# Fitting an antibody to the loops of a BsuPI-related protein

A surface built largely from loops poses a mixed chemical problem. This one, on a BsuPI-related putative proteinase inhibitor from Alkaliphilus, sets flexible methionines and rigid prolines among charged side chains and peptide backbone. A binder has to cover the greasy parts while compensating any polar group it takes away from water.

The target sequence, which may be one domain of the protein: MKLVGGYEKESNGIEINFQLENMLNNSVSLTFPSGQQYEIYIVNDGGEEVYRYSEDRFFTMAMMMKQLEPGERLSWKEVWNYTNKAGQKLTNGQYKVYVELKAMADDPGIVSRSNLQLTLELNI

The starting antibody Fv: VH: QVQLQESGPGLVKPSQTLSLTCTVSGGSISAGNLWWSWIRQPPGKGLEWIGVIIIDLAINYSPSLKSRVSISWDTSKNQFSLKLSSVTPADTAVYYCARSRLLKGHLAIDYWGQGTMVTVSS VL: QSALTQPPSVSGTPGQSVTISCAGANNDVGDDFSVSWYQQLPGTAPKLMIYKNSNRPSGIPDRFSGSKSGNTASLTISGLQAEDEADYYCASYDKNGQWVFGTGTKLTVL

The two are predicted to dock like this:
Amino acid sequence: MKLVGGYEKESNGIEINFQLENMLNNSVSLTFPSGQQYEIYIVNDGGEEVYRYSEDRFFTMAMMMKQLEPGERLSWKEVWNYTNKAGQKLTNGQYKVYVELKAMADDPGIVSRSNLQLTLELNI
Amino acid sequence: QVQLQESGPGLVKPSQTLSLTCTVSGGSISAGNLWWSWIRQPPGKGLEWIGVIIIDLAINYSPSLKSRVSISWDTSKNQFSLKLSSVTPADTAVYYCARSRLLKGHLAIDYWGQGTMVTVSS
Amino acid sequence: QSALTQPPSVSGTPGQSVTISCAGANNDVGDDFSVSWYQQLPGTAPKLMIYKNSNRPSGIPDRFSGSKSGNTASLTISGLQAEDEADYYCASYDKNGQWVFGTGTKLTVL
Repeated sequence: MKLVGGYEKESNGIEINFQLENMLNNSVSLTFPSGQQYEIYIVNDGGEEVYRYSEDRFFTMAMMMKQLEPGERLSWKEVWNYTNKAGQKLTNGQYKVYVELKAMADDPGIVSRSNLQLTLELNI
Repeated sequence: QVQLQESGPGLVKPSQTLSLTCTVSGGSISAGNLWWSWIRQPPGKGLEWIGVIIIDLAINYSPSLKSRVSISWDTSKNQFSLKLSSVTPADTAVYYCARSRLLKGHLAIDYWGQGTMVTVSS
Repeated sequence: QSALTQPPSVSGTPGQSVTISCAGANNDVGDDFSVSWYQQLPGTAPKLMIYKNSNRPSGIPDRFSGSKSGNTASLTISGLQAEDEADYYCASYDKNGQWVFGTGTKLTVL
């Protein structure tokens, strides 16, 4: 079971699509300890964080548990408009997009934290 | 067996920051499906929850203390810590660290530290 | 914050049964109301006695039992013993991600 995804470039930003499919032969239970189901942060080639999904967002603290049967999947998408934290439009450059599910699996020996993480390479 | 032990100063002056550390033995604080809380009990009174951390995933604080409290962790030392700023005599209490986990799909506190008394006084 | 309501005290004689109630004030404790019960002997940390309303952890005597009806949970101690004299707390982890404790009940064994 592994988080996978990509993005679609548009003139004013990107749409980031990511999904988690249970490729195992048994059910997997995931616990999301808060309403924040994922984090996305984007870093330029100089190591500066230019975007963070959770910044200025409110999340409930309600715990949610989801059970995935074999072959079942969860899917998400998010949009980044090429704007850094100061509101400046970014034009050219190399970026890394980090996606993390904010979840725990019942058996971390079968599903590790690295299975719930994804890195994408982005050139604008 | 898992054991939790609170440590820190027993006496803190008003307006200072109370700092406590919970040292965990017999298990990792970063193991999955674990909730780590701070809870306090003023002398002769009931239990009051302060905050919870799920390592790398979430932190939540009691609304009445949120402006003055922070919880942090250090996986290399297998510890998590409480800071409570701007203390007054009303913060005098026994402070407990505690572990929770899902038992049949519902959270319960399955391990408590022994508690440490903190007195806030001049 | 809200607390779960417990009687301040209960008493009984050895061999009898006592029941301690734990009532939620409203839906703040979540839609699937579920409590755990903790015994606090004098001068000690609380100890888990019952979880998910009625389940005993390994090592807890079967004379400790729990139940729930609507927004009210109950802890029953049958075959009361002198060492059961303690404070008892219910607690629930609510839909806002907060632990909510009961007001506490002092059990006296006469």

Every structure and every verdict on binding here comes from prediction, and none has been measured. A script chooses the substitutions and applies them to the current lead, the best design so far. Numbering is sequential along each chain. Antibody residues are marked VH or VL, and unmarked residues belong to the target.

## Round 1: VL V29I

VL V29I scores level with the starting design, which remains the current lead. Neither valine nor isoleucine at this CDR-L1 position keeps up a contact with the target, so the added carbon has nothing obvious to contribute.

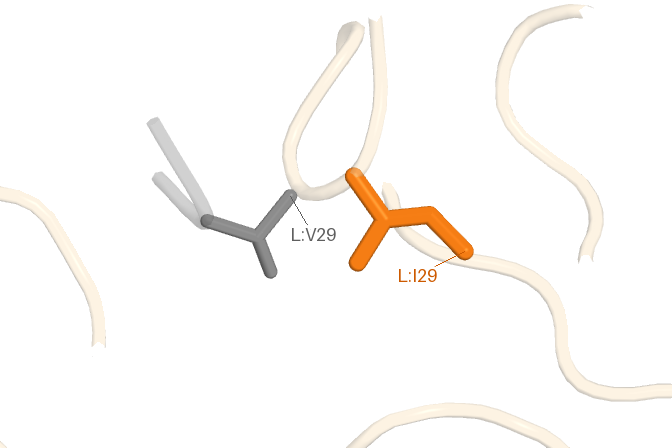
VL V29I, with the old binder laid onto the new pose, the old side chain gray and the new one orange; target residues, blue in close-ups, are too distant to appear. The close-ups each come from a single predicted structure, whose polar contacts are dashed; some don't hold up in repeat predictions, and the text doesn't count them.

## Round 2: VL G97M

VL G97M comes out far behind in the prediction and is dropped. The CDR-L3 glycine only grazes target M61, yet with methionine the antibody cannot be placed reliably. The loop may lack room for a side chain, or need a backbone conformation that glycine adopts most easily.

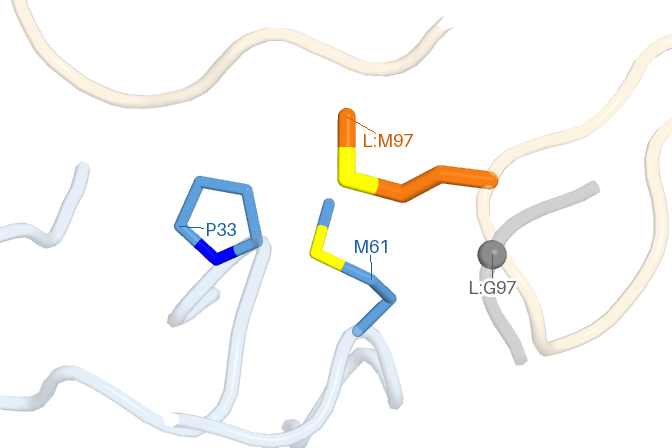
VL G97M beside target P33 and M61.

## Round 3: VH L57Y

With VH L57Y the modelled interaction gets stronger, and this design becomes the current lead. The CDR-H2 leucine lies against target P33, K102 and M104. Tyrosine keeps those neighbors, extends to A103 and hydrogen-bonds to its backbone.

A ring that covers nonpolar surface while presenting a hydroxyl seems well suited to this spot. The gain apparently outweighs the loss of the bond from VH N33 to the D106 backbone, and of packing by VH W35 against T31 and VH A58 against P33.

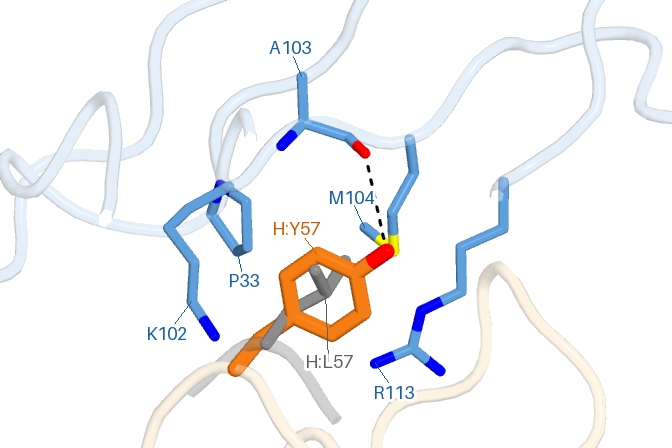
VH L57Y among target P33, K102, A103, M104 and R113.

## Round 4: VH N33Y

VH N33Y is expected to reduce affinity and is not kept. The CDR-H1 asparagine touches target M104 and hydrogen-bonds to the A105 backbone. Tyrosine preserves both and adds packing against A105 and P108, so the contacts alone do not account for the decline.

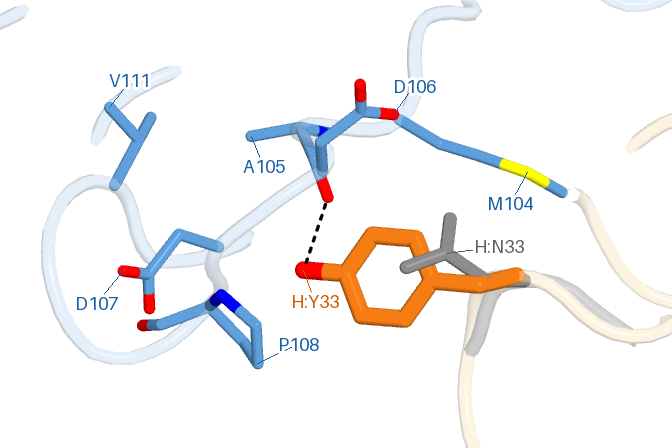
VH N33Y with target M104 through P108, and V111.

## Round 5: VL V29I

Tried again, now alongside VH Y57, VL V29I scores below the current lead and is discarded. The position still makes no lasting target contact. Elsewhere, VH N33 trades its backbone partner A105 for D106 and reaches P108, while VH W35 meets P33. These remote shifts offer no clear explanation.

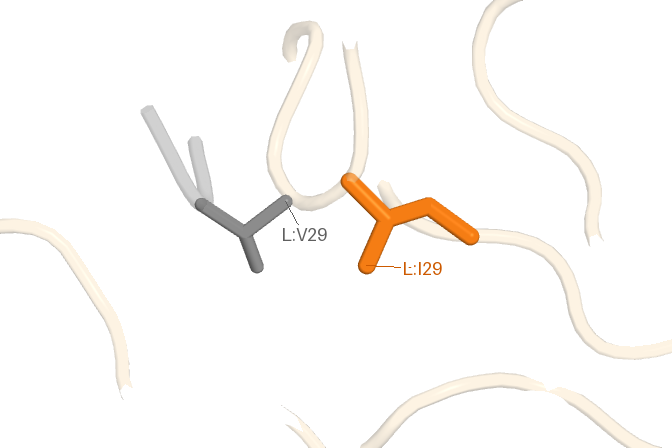
VL V29I, with the old binder laid onto the new pose and no target residue near enough to draw.

## Round 6: VH L107Y

The modelled interaction gets much weaker with VH L107Y, and leucine stays. This CDR-H3 residue has no persistent target contact, but tyrosine leaves the whole binding arrangement uncertain. Perhaps the larger ring disturbs the loop's own packing.

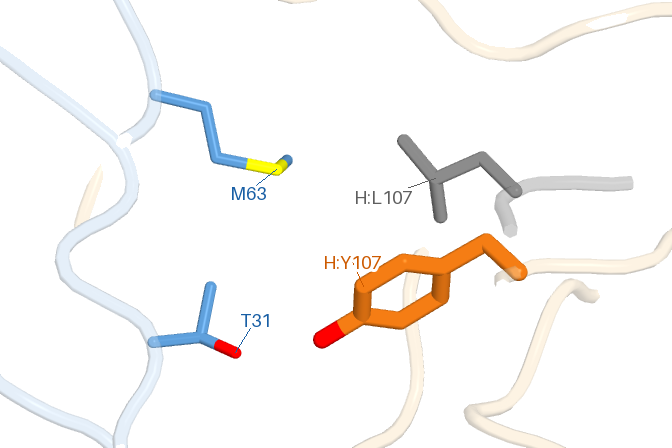
VH L107Y near target T31 and M63.

## Round 7: VH N33S/W35D

VH N33S/W35D falls far behind in the prediction and is rejected. In the current lead, VH N33 engages target M104 and the A105 backbone, while VH W35 spans M63 and M104. The variant yields no dependable complex. Replacing an indole with a carboxylate beside methionines is plausibly costly, though the two CDR-H1 substitutions cannot be judged separately.

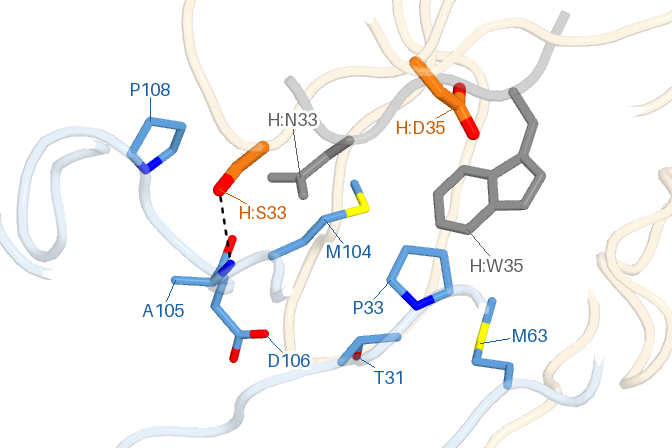
VH N33S/W35D with target residues including M63, M104 and A105.

## Round 8: VH I59T/VL Y93W

VH I59T/VL Y93W leaves predicted affinity about unchanged, so neither is carried forward. Before and after, VH position 59 in CDR-H2 only brushes target M61, and VL position 93 in CDR-L3 only brushes M63. VH A58 gains packing against M61 while VH Y57 loses it against A103, possibly an even trade.

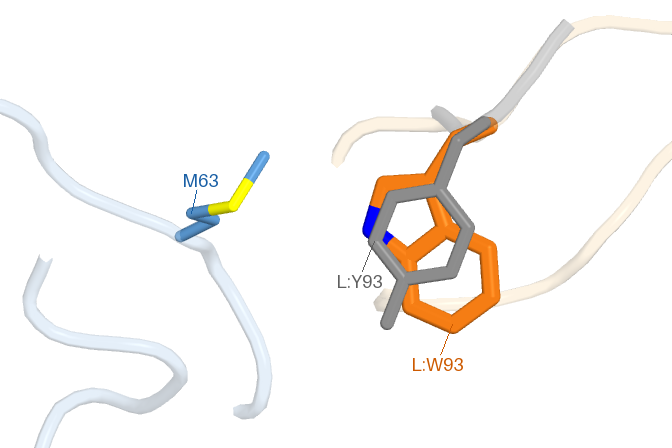
VL Y93W beside target M63.

## Round 9: VH I59V

VH I59V scores about the same as the current lead and is set aside. Valine, like isoleucine, just skims target M61, and a new contact between VH D56 and R113 brings no evident benefit. With threonine also tolerated, this position looks peripheral.

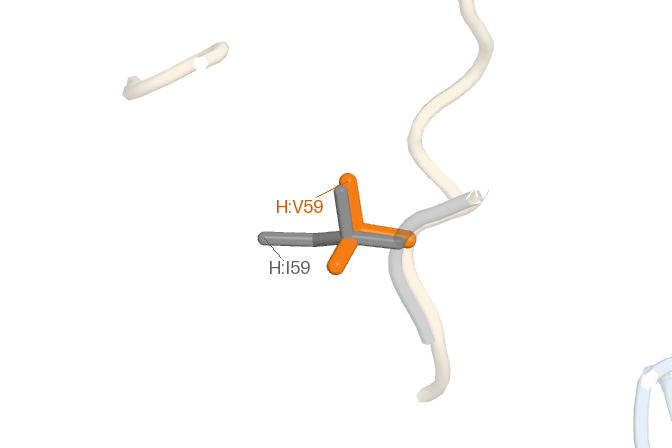
VH I59V, with no target residue close enough to draw.

## Round 10: VH N33Y/VL Y93W

VH N33Y/VL Y93W comes out far ahead in the prediction and becomes the current lead, retaining VH Y57. Where asparagine reaches only target M104 and A105, VH Y33 now also lies against D107, P108, V111 and R113. Its hydrogen bonding moves from the A105 backbone to that of V111, S112 and R113.

VL W93 settles against M63, which the tyrosine hardly reaches; a broad indole is a natural partner for polarizable methionine. Around them, VH W35 gains P33, VH L102 gains M104, and VH R101 bonds to the D106 backbone.

VH N33Y alone scores lower, and VL Y93W paired with VH I59T makes no difference, so the benefit appears to belong to the combination. My reading is that together they favor a slightly different seating, in which VH Y33 finds better backbone partners.

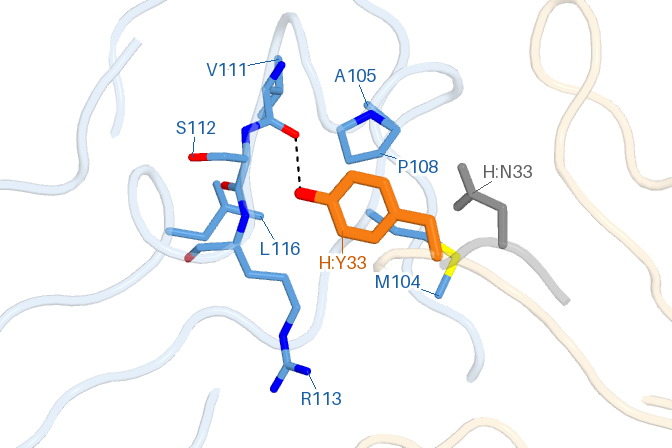
VH N33Y among target M104, A105, P108, V111, S112, R113 and L116.

## Round 11: VH R101F/VL N96Q

VH R101F/VL N96Q is expected to reduce affinity sharply and is dropped. The CDR-H3 arginine hydrogen-bonds to the target D106 backbone, whereas phenylalanine has no side-chain donor and makes no stable contact. VH Y33 also loses its bonds to V111 and S112, although VH I54 and VH K104 gain some packing. VL position 96 stays at the fringe of M61, making the arginine the likelier cause, but this is not isolated.

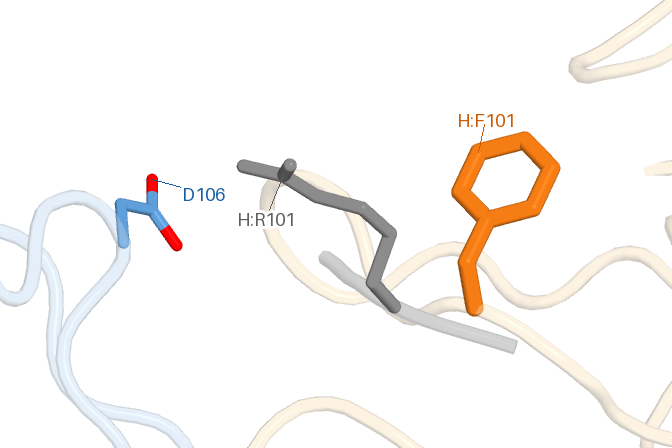
VH R101F beside target D106.

## Round 12: VH W35Q/G105Y

VH W35Q/G105Y scores far below the current lead, which stands. Beforehand, VH W35 rests against target P33, M63 and M104, and the backbone of VH G105 in CDR-H3 bonds to D106. Afterwards no convincing placement emerges. Lost aromatic surface, crowding at the glycine, or both could be responsible.

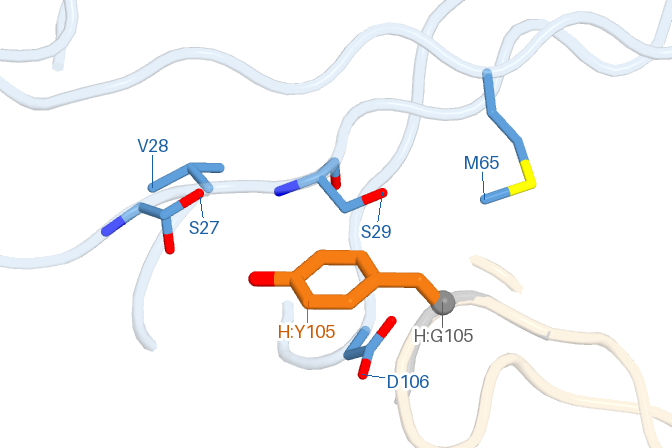
VH G105Y, laid onto the earlier design's pose, near target S27, V28, S29, M65 and D106.

## Round 13: VL G97K

VL G97K makes the modelled interaction much weaker, and glycine is retained. By now this glycine forms a backbone-to-backbone hydrogen bond with target M61; with lysine, the docking becomes unreliable. Since neutral methionine fares similarly, bulk or backbone geometry seems a better explanation than charge.

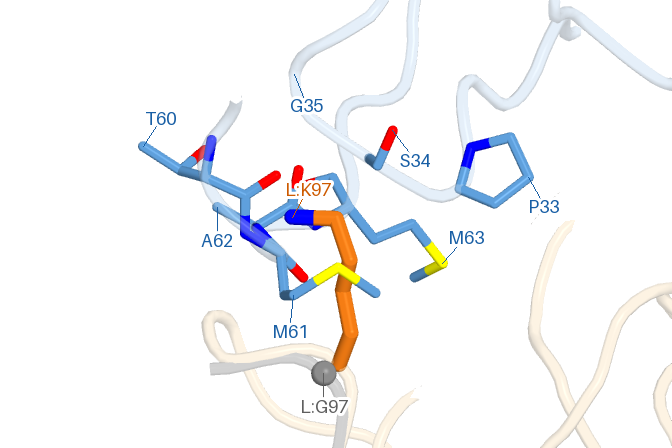
VL G97K, laid onto the earlier design's pose, near target P33 through G35 and T60 through M63.

## Round 14: VH Y57L

The reversion VH Y57L lands far behind in the prediction and is not adopted. It removes the ring lying against target P33, K102, A103 and M104, along with the hydroxyl available to the A103 backbone. Although leucine supports a complex in the starting design, here no trustworthy one forms, suggesting that the newer seating depends on tyrosine.

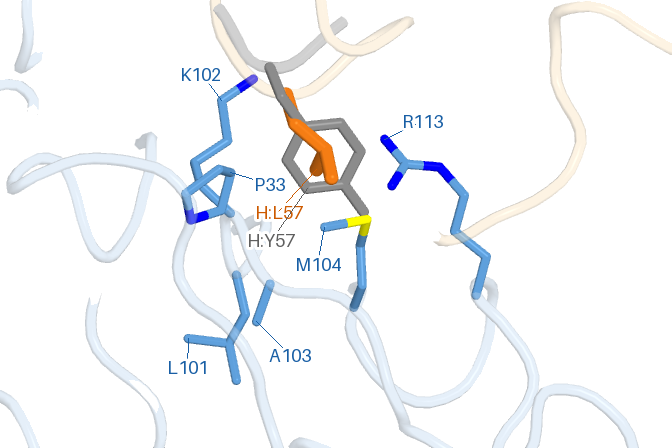
VH Y57L among target P33, L101 through M104, and R113.

## Round 15: VH Y57F

VH Y57F is expected to reduce affinity greatly, so tyrosine stays. Phenylalanine keeps the same packing partners and adds target R113, but the bond to the A103 backbone disappears. VH Y33 also lets go of D107 and V111. Only the hydroxyl has been removed, which argues that its hydrogen bond helps hold the neighboring contacts in register.

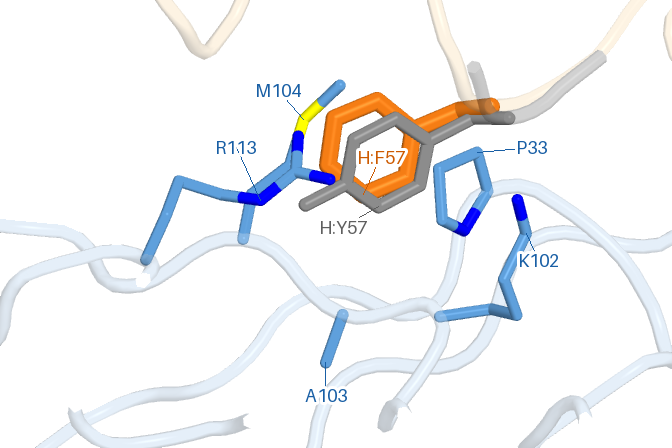
VH Y57F with target P33, K102, A103, M104 and R113.

## Round 16: VH A58F/G105Y

With VH A58F/G105Y, the design scores far below the current lead and is discarded. Phenylalanine extends the alanine's contact with target M61 to P33 and S34. Tyrosine meets S29, M65 and D106 but gives up the glycine's backbone bond to D106. Despite further new contacts elsewhere, VH Y57 loses P33 and VH Y33 loses D107. The added bulk may displace better interactions, though neither ring can be blamed individually.

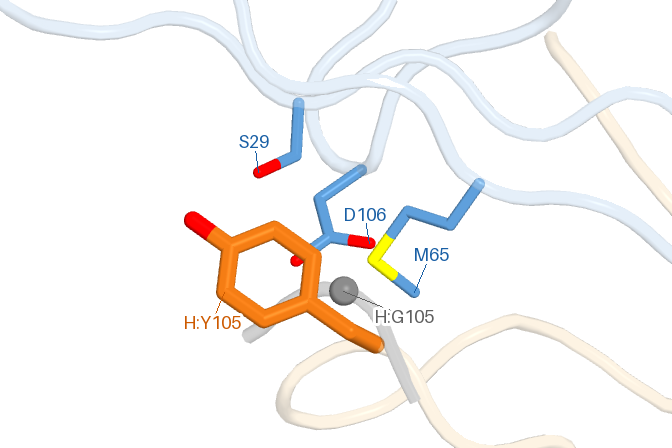
VH G105Y beside target S29, M65 and D106.

## Round 17: VH Y33I/K104V

The modelled interaction gets far weaker with VH Y33I/K104V, and neither substitution is kept. Of the tyrosine's broad footprint, isoleucine retains only target M104. Valine in CDR-H3 loses the bond that the lysine's backbone makes to D106. VH R101 and VH L102 also part from D106, and VH W35 from M63. The interface seems to loosen widely, with each substitution's share unresolved.

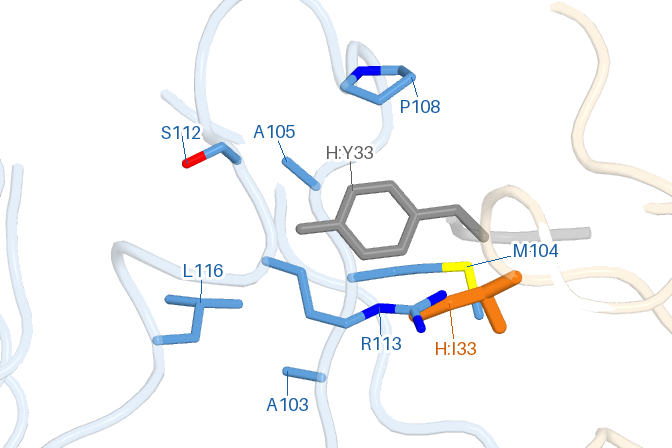
VH Y33I with target residues including M104, A105, P108, S112 and R113.

## What the predictions favor

The best design carries VH N33Y/L57Y and VL Y93W, and comes out far ahead of the start in the prediction, with a confidently modelled interface.

Its sequence: VH: QVQLQESGPGLVKPSQTLSLTCTVSGGSISAGYLWWSWIRQPPGKGLEWIGVIIIDYAINYSPSLKSRVSISWDTSKNQFSLKLSSVTPADTAVYYCARSRLLKGHLAIDYWGQGTMVTVSS VL: QSALTQPPSVSGTPGQSVTISCAGANNDVGDDFSVSWYQQLPGTAPKLMIYKNSNRPSGIPDRFSGSKSGNTASLTISGLQAEDEADYYCASWDKNGQWVFGTGTKLTVL

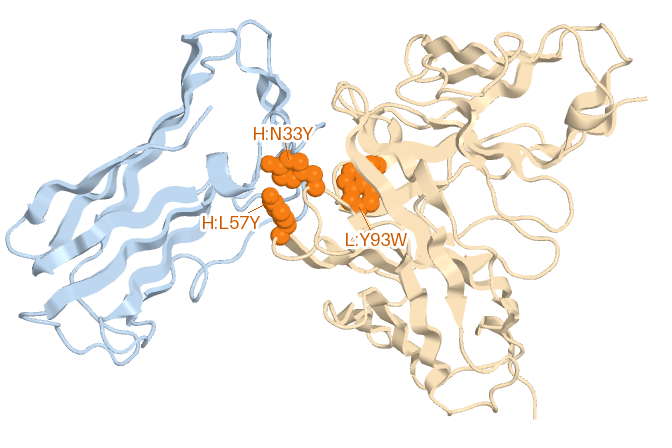
The whole final complex, with the target pale blue, the antibody pale orange and the side chains changed from the start as orange spheres.

The predictions favor aromatic side chains over the target's methionines and prolines, anchored by hydrogen bonds to its backbone. VH position 57 calls for tyrosine, whose ring covers P33 and M104 and whose bond to A103 neither leucine nor phenylalanine replaces. Tyrosine at VH position 33, reaching the backbone of V111 through R113, is favored when paired with tryptophan at VL position 93 against M63. VH W35 and VH L102 supply further nonpolar cover around M104.

Target D106 is held by VH R101 and the backbones of VH K104 and VH G105, which argues for keeping that loop intact, although these positions are changed only in pairs. VL position 97 is best left as glycine against M61, while VH position 59 tolerates valine or threonine. The predictions disfavor long side chains at VL position 97, tyrosine at VH position 107, and combinations that make VH W35 small and polar or put a ring at VH G105. On this surface, extra packing does not appear to repay a lost backbone hydrogen bond.